Side-chain swaps in a minibinder against GluA

The target is the glutamate transport ATP-binding protein GluA.

Target sequence: MIKMTGVQKYFGDFHALTDIDLEIPRGQVVVVLGPSGSGKSTLCRTINRLETIEEGTIEIDGKVLPEEGKGLANLRADVGMVFQSFNLFPHLTIKDNVTLAPIKVRKMKKSEAEKLAMSLLERVGIANQADKYPAQLSGGQQQRVAIARALAMNPKIMLFDEPTSALDPEMVNEVLDVMASLAKEGMTMVCVTHEMGFARKAADRVLFMADGLIVEDTEPDSFFTNPKSDRAKDFLGKILAH

Starting binder sequence: ESFPEKLHRIYIEFKWDLNFLELMYPKIAKGLDKGESEESIRNRRIYRTHLSHAIKGFIRQVRDAIEEFLQ

Predicted starting complex, target first:
Amino acid sequence: MIKMTGVQKYFGDFHALTDIDLEIPRGQVVVVLGPSGSGKSTLCRTINRLETIEEGTIEIDGKVLPEEGKGLANLRADVGMVFQSFNLFPHLTIKDNVTLAPIKVRKMKKSEAEKLAMSLLERVGIANQADKYPAQLSGGQQQRVAIARALAMNPKIMLFDEPTSALDPEMVNEVLDVMASLAKEGMTMVCVTHEMGFARKAADRVLFMADGLIVEDTEPDSFFTNPKSDRAKDFLGKILAH
Amino acid sequence: ESFPEKLHRIYIEFKWDLNFLELMYPKIAKGLDKGESEESIRNRRIYRTHLSHAIKGFIRQVRDAIEEFLQ
């Protein structure tokens, strides 16, 4: 589903991604871990070309990412993304936030789009809030709506870039449970997160990054019980220290 | 997260908002929708409202990041 070959990324003189070779099969759930500045969010953002690359290639579903234009816009429609910020349209109801792109991009009839939206809102536990506006919802509720909005496009891939980092602790598990449900349904997922419980429970694979490199690429149980690199041991020691 | 990294993240999220608006309203985003139908006028108004909210959110986040850094 996702194939990166020889990918290099620079911000000026800073080498943000170094020699990235990665293949993610369809339906695989990948969690990307690492310290601040490791390149994990940069890696995630290159997949839909929010970040450019200087060398190498990125393929999605067997197709090399096209240059800016209609081809790239069409590819971005197939790749859902959820950020730390919720990015909901504050002047639209929750239901209207979810129906907008299916109607405008997929040319779905309004009645069909509304049925889809209510089904997705039910899946994320927010159907009873469908007529409300984003300001009337908690951050955790807004993030679950953002996931439903992304799902309404029937994406091939879901990217999550620190989706719980701005949430109060009591709201985090509701968002993680939705993500875990998507993982169980066979969604191809790339998740940048510090939520170790999600990585252990839902991920098929952990990528540990440091200094723009993929340092470890292993199963969750192996990573958490027997990290191989000193950087991974140090990272886990800091995360588990209270 | 360093201050430059935070500013970059704010920029990336704003860029995504703009890409999302372009995906939904490609002709309007390119300045190519000059139609006089009620639908065309309504779509341009909706686009302007969404764009305004995205810009205001971006400016607020940049200002907040600067204030936090200078404390």
């Amino acid at each position: 589903m996702i194939k990166m070959t020889g990918v290099q990324k620079y911000f000026g003189d800073f080498h943000a991604l170094t020699d990235i070779d990665l293949e993610i099969p369809r339906g695989q759930v990948v969690v990307v871990l690492g310290p601040s500045g490791s390149g994990k969010s940069t890696l995630c953002r290159t997949i839909n070309r929010l970040e450019t690359i200087e060398e190498g290639t990125i393929e999605i579903d067997g197709k090399v990412l096209p240059e800016e234009g209609k081809g790239l816009a069409n590819l971005r429609a197939d790749v859902g993304m959820v950020f730390q910020s919720f990015n909901l349209f504050p002047h639209l109801t929750i239901k209207d936030n979810v129906t907008l792109a299916p109607i405008k991009v997929r040319k779905m009839k309004k009645s069909e789009a509304e049925k889809l939206a209510m089904s997705l809102l039910e899946r994320v536990g927010i159907a009873n809030q469908a007529d409300k506006y984003p300001a009337q919802l908690s951050g955790g509720q807004q993030q679950r709506v953002a996931i439903a909005r992304a799902l309404a496009m029937n994406p091939k891939i879901m990217l999550f870039d620190e989706p719980t980092s701005a949430l109060d602790p009591e709201m985090v598990n509701e968002v993680l449970d939705v993500m875990a449900s998507l993982a169980k349904e066979g969604m191809t997922m790339v998740c940048v997160t510090h939520e170790m419980g999600f990585a252990r429970k839902a991920a098929d694979r952990v990528l540990f990054m440091a200094d723009g490199l993929i340092v470890e690429d292993t199963e969750p149980d192996s990573f958490f019980t027997n990290p191989k690199s000193d950087r991974a041991k140090d990272f886990l020691g800091k995360i588990l220290a209270h | 997260e360093s201050f430059p990294e935070k500013l970059h993240r704010i920029y990336i999220e704003f860029k995504w908002d703009l890409n999302f608006l372009e995906l939904m309203y490609p002709k309007i985003a390119k300045g190519l929708d000059k139609g006089e139908s009620e639908e065309s006028i309504r779509n341009r108004r909706i686009y302007r409202t969404h764009l305004s909210h995205a810009i205001k959110g971006f400016i607020r986040q940049v200002r907040d990041a600067i204030e936090e850094f200078l404390q």

Nothing here is measured in a lab: the structures are predicted by a model, and each effect is judged by how that model scores the interface.

Q: With the starting binder as the reference, what does F20M in its first helix do?

A: The variant ranks about the same, so the reference stays. F20 rests against the target's F89, A101 and R149, while methionine finds no lasting partner. Those contacts appear dispensable here.

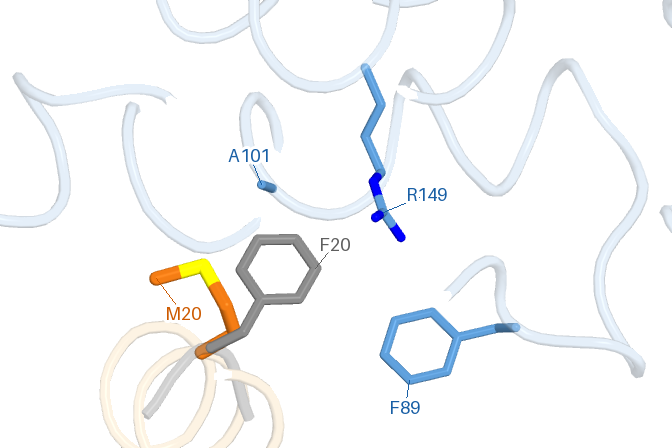
F20M near target F89, A101 and R149, with the old side chain gray, the new one orange and target residues blue. Throughout, dashed lines are the polar contacts of just the one model drawn; the text goes by what most predictions agree on, which may be fewer bonds.

Q: What about T49V, in the binder's third helix?

A: Predicted binding is essentially unchanged, and the swap is not kept. Threonine and valine have similar shapes and both lie against target H91, suggesting that the hydroxyl adds little.

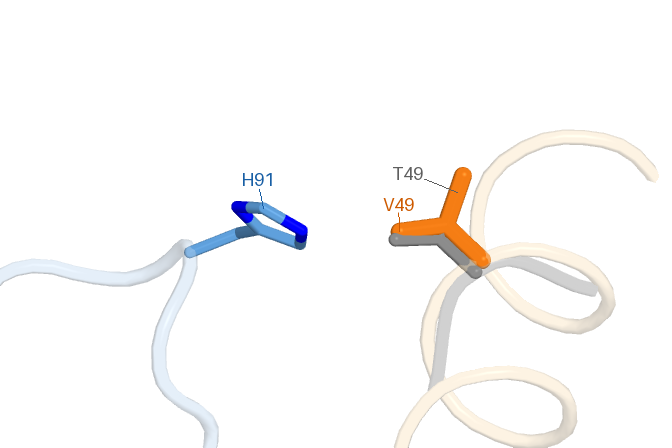
T49V beside target H91.

Q: How does a larger ring fare, with F20W?

A: It is level with the reference and is set aside. Tryptophan keeps target A101 but trades F89 and R149 for M153, while binder W16 gains target R76. The contacts shift without a net benefit.

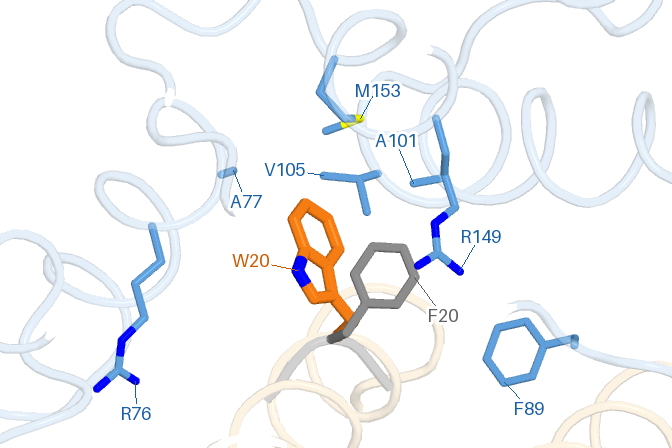
F20W among target residues including F89, A101, R149 and M153.

Q: And a small, branched side chain there, F20V?

A: Again the rank holds, and F20 stays. Valine has no stable contact with the target, though binder M24 now meets target V105 and binder Q61 hydrogen-bonds to target S85. Position 20 seems to tolerate hydrophobic residues of quite different sizes.

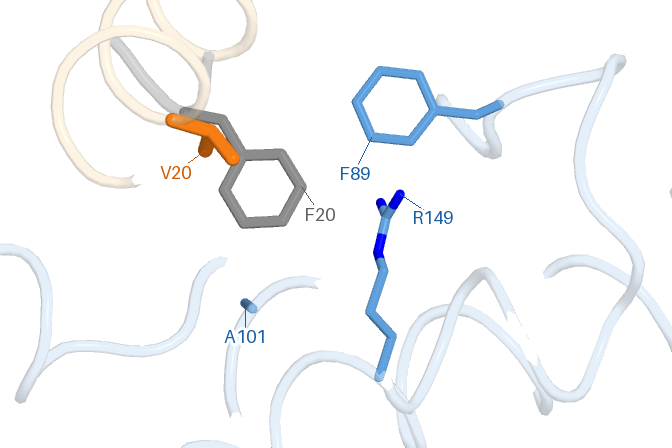
F20V with target F89, A101 and R149.

Q: Does exchanging isomers matter, with L23I in the first helix?

A: The swap is predicted to impair binding and is dropped. Leucine touches target A77 and V105, whereas isoleucine touches A73 and V105. Branching next to the backbone may fit less comfortably against these helical parts of the target.

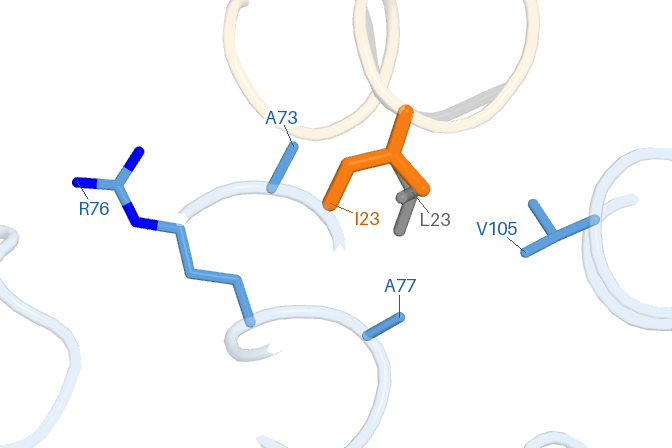
L23I near target A73, R76, A77 and V105.

Q: What happens when R9Q, in the first helix, comes with E36N, in a binder loop?

A: The pair ranks lower, so the reference stands. R9 only grazes target R45 and Q84. Glutamine forms a hydrogen bond to R45, but the one from binder E5 to target S36 disappears. Position 36 of the binder has no lasting target contact in either form, yet neither swap can be blamed alone.

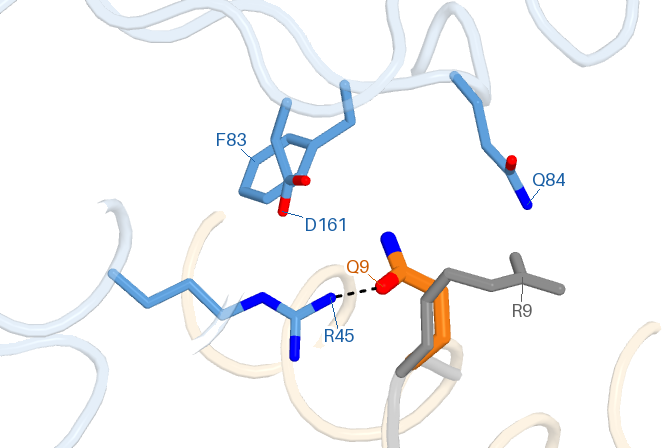
R9Q with target R45, F83, Q84 and D161.

Q: What if R9E, on its own, reverses the charge?

A: This variant is inferior by the score and is not kept. Glutamate makes a salt bridge with target R45, but binder E5 again loses target S36, and binder E13 no longer rests on target F83. Both variants at position 9 suggest that engaging R45 from here disturbs neighbouring contacts.

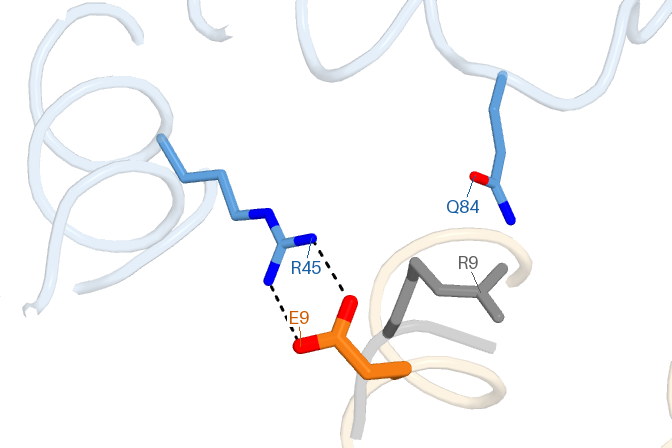
R9E beside target R45 and Q84.

Q: How does a small polar residue do at position 23, with L23S?

A: It ranks alongside the reference, which keeps L23. Serine gives up target A77 and only brushes V105, while binder Q61 gains a hydrogen bond to target S85. Since serine is tolerated, isoleucine's penalty probably reflects its shape more than the loss of A77.

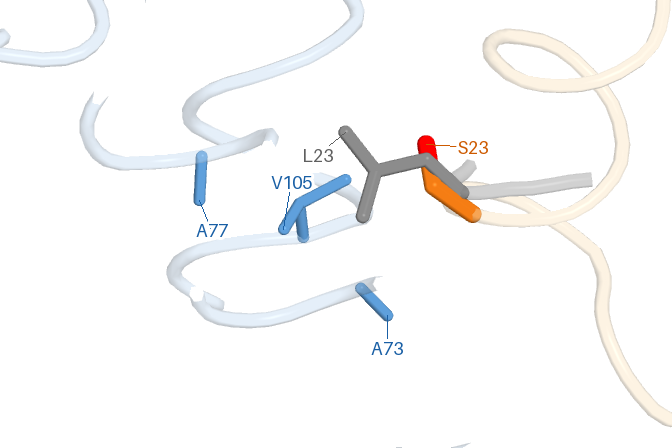
L23S near target A73, A77 and V105.

Q: What does H53Y do in the third helix?

A: It is predicted to improve binding and becomes the reference. Both rings lie against P90 and H91 in a target loop, and the larger tyrosine may cover them more fully. Elsewhere, binder M24 trades target F89 for V105, binder Q61 hydrogen-bonds to target S85, and binder T49 leaves H91, so the benefit need not be purely local.

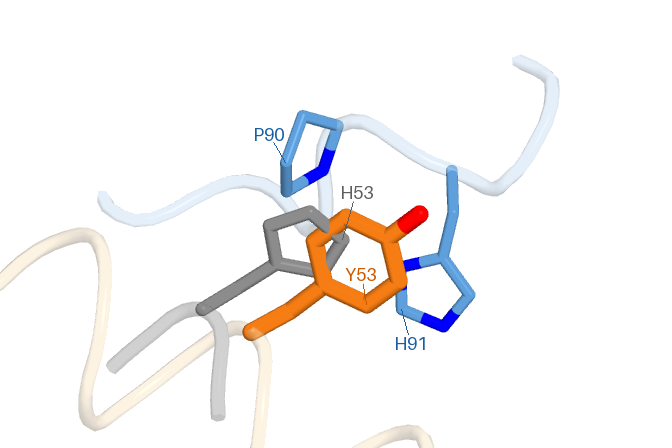
H53Y with target P90 and H91.

Q: With Y53 in place, what follows from M24S, at the end of the first helix?

A: The variant is less likely to bind, by the model, and M24 stays. Methionine spans target L100, A101, K104 and V105, while serine reaches only K104. Binder L21 also loses target F89. New contacts from binder W16 and N19 to target R76, and from binder F20 to target L100, do not compensate. This patch seems to need a long nonpolar side chain.

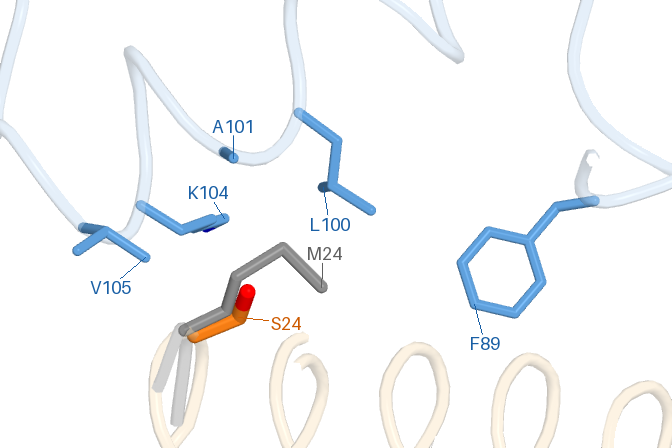
M24S among target F89, L100, A101, K104 and V105.

Q: What about I28A in the second helix together with I46E in the third?

A: The variant ranks higher, and both swaps enter the reference. Neither isoleucine has a steady partner on the target, nor does the new alanine. E46, however, forms a salt bridge with target K104, and binder M24 regains target F89. Binder R42 also comes near K104, a meeting of positive charges that glutamate may offset. The bridge is a plausible cause, but this variant cannot separate the swaps.

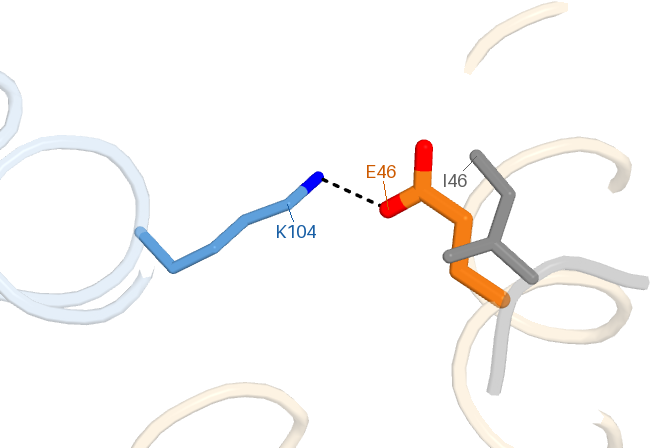
I46E beside target K104.

Q: Does removing a charge early in the first helix, with E5N, matter?

A: The model sees no real difference, so E5 remains. In this reference it only skims target S36 and G37, and asparagine holds no contact, so there is apparently little to lose.

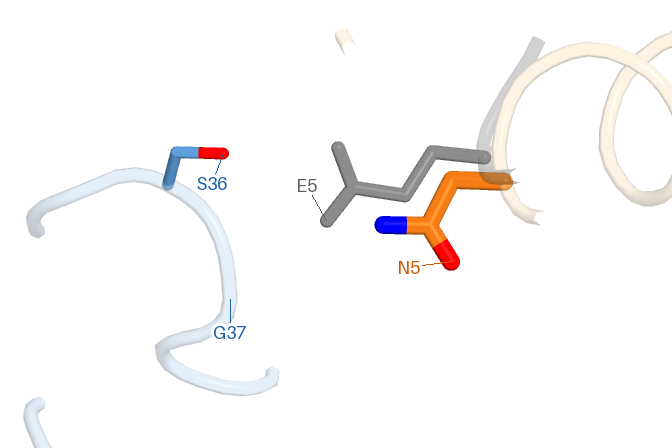
E5N near target S36 and G37.

Q: And shortening an amide in the third helix, with Q61N?

A: This is also a tie, and Q61 is retained. Glutamine's contact with target S85 is now marginal, and asparagine lets it go at no evident cost.

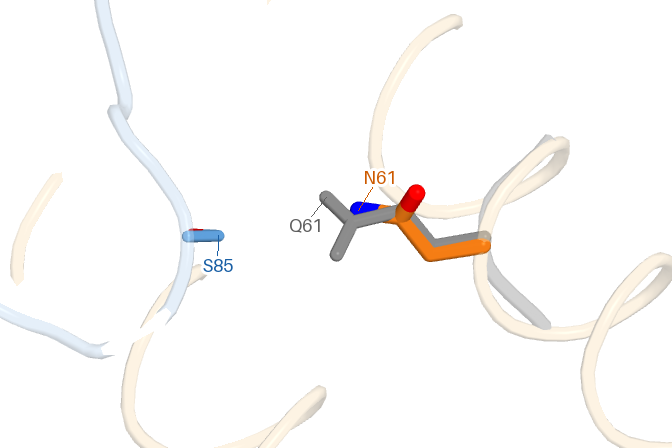
Q61N beside target S85.

Q: What if E46I restores isoleucine while A28 stays?

A: The reversal is predicted to impair binding, so E46 is kept. The salt bridge to target K104 vanishes, and moving binder R42 away from that lysine does not make up for it. This isolates position 46 and supports a contribution from glutamate itself. Whether A28 helps remains open.

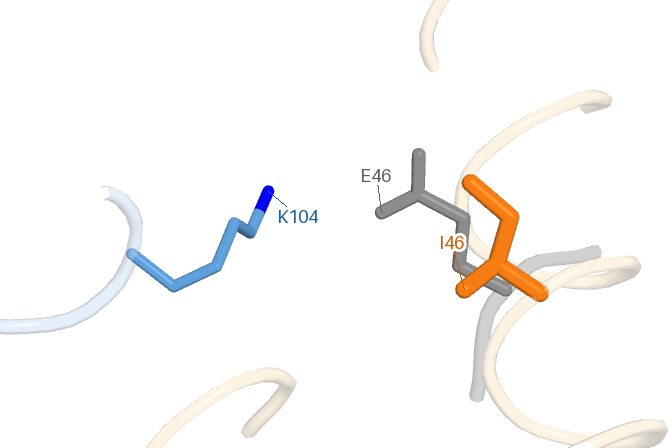
E46I with target K104.

Q: How do two added acids in the first helix fare, I12D and N19E?

A: The variant ranks far lower and is discarded. I12 nestles against target R45, L50 and E51. Aspartate still touches R45 and L50 and forms a salt bridge with R45, but it puts negative charge beside E51. Binder N19 has only glancing contact with target L50 and R76, whereas glutamate forms a salt bridge with R76.

Meanwhile, binder W16 and F20 both lose target R149, and F20 loses target F89, although W16 gains target M81 and binder E5 bonds to target S36. Charge repulsion and poorer hydrophobic packing may outweigh the new bridges, but each swap's share is unknown.

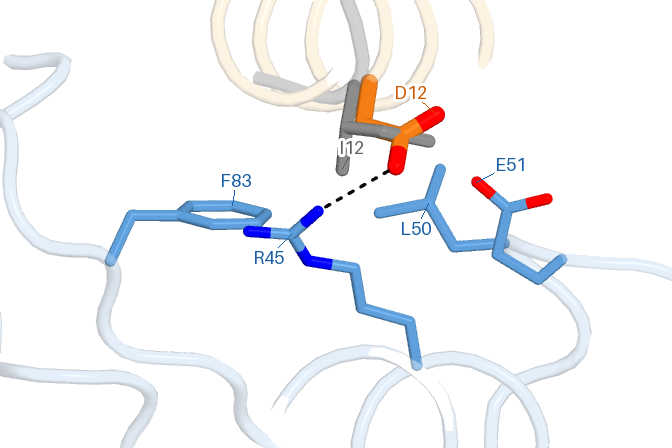
I12D among target R45, L50, E51 and F83.

Q: What comes of D17I, which replaces an acid in the first helix with a hydrocarbon side chain?

A: It is superior by the score and becomes the reference. Aspartate scarcely reaches N87 in a target loop, while isoleucine settles against it, and binder E13 gains a hydrogen bond to the same residue. Closer packing may help position that polar pair.

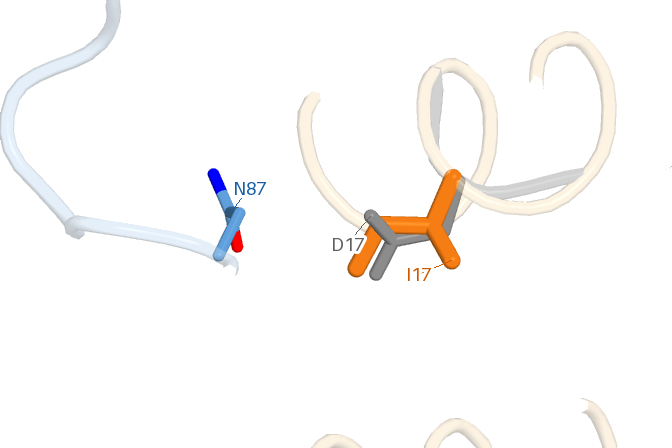
D17I beside target N87.

The best design overall carries D17I, I28A, I46E and H53Y. It ranks far higher than the start, and its interface is predicted with confidence.

Final binder sequence: ESFPEKLHRIYIEFKWILNFLELMYPKAAKGLDKGESEESIRNRREYRTHLSYAIKGFIRQVRDAIEEFLQ

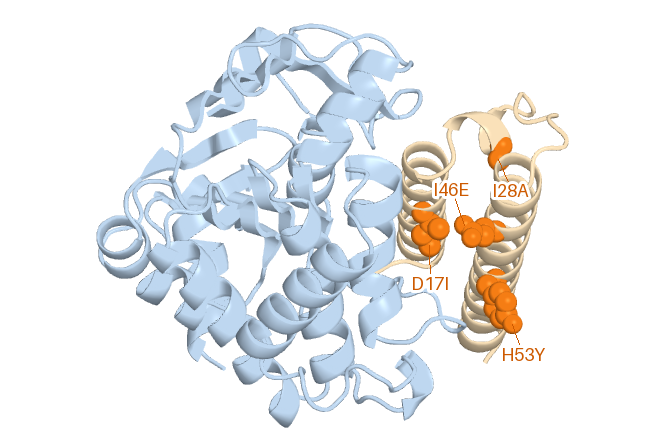
The final complex, with the target pale blue, the binder pale orange and side chains that differ from the start as orange spheres.

For this target, the predictions favor a largely hydrophobic face on the binder's first helix: I12 and W16 around target L50, I17 against target N87, L21 on target F89, and a long nonpolar residue such as M24 across target L100, A101, K104 and V105. Binder H8, E13 and K15 add modelled hydrogen bonds, though they, like W16 and L21, are untested by swaps. On the third helix, the predictions favor an acid at 46 facing target K104 and tyrosine at 53 over target P90 and H91, alongside the unchanged binder H50.

Binder positions 5, 20, 49 and 61 tolerate the swaps tried. The predictions argue against serine at 24, isoleucine at 23, glutamate at 9, the R9Q and E36N pair, and especially I12D with N19E. A new salt bridge appears worthwhile only when the surrounding packing survives.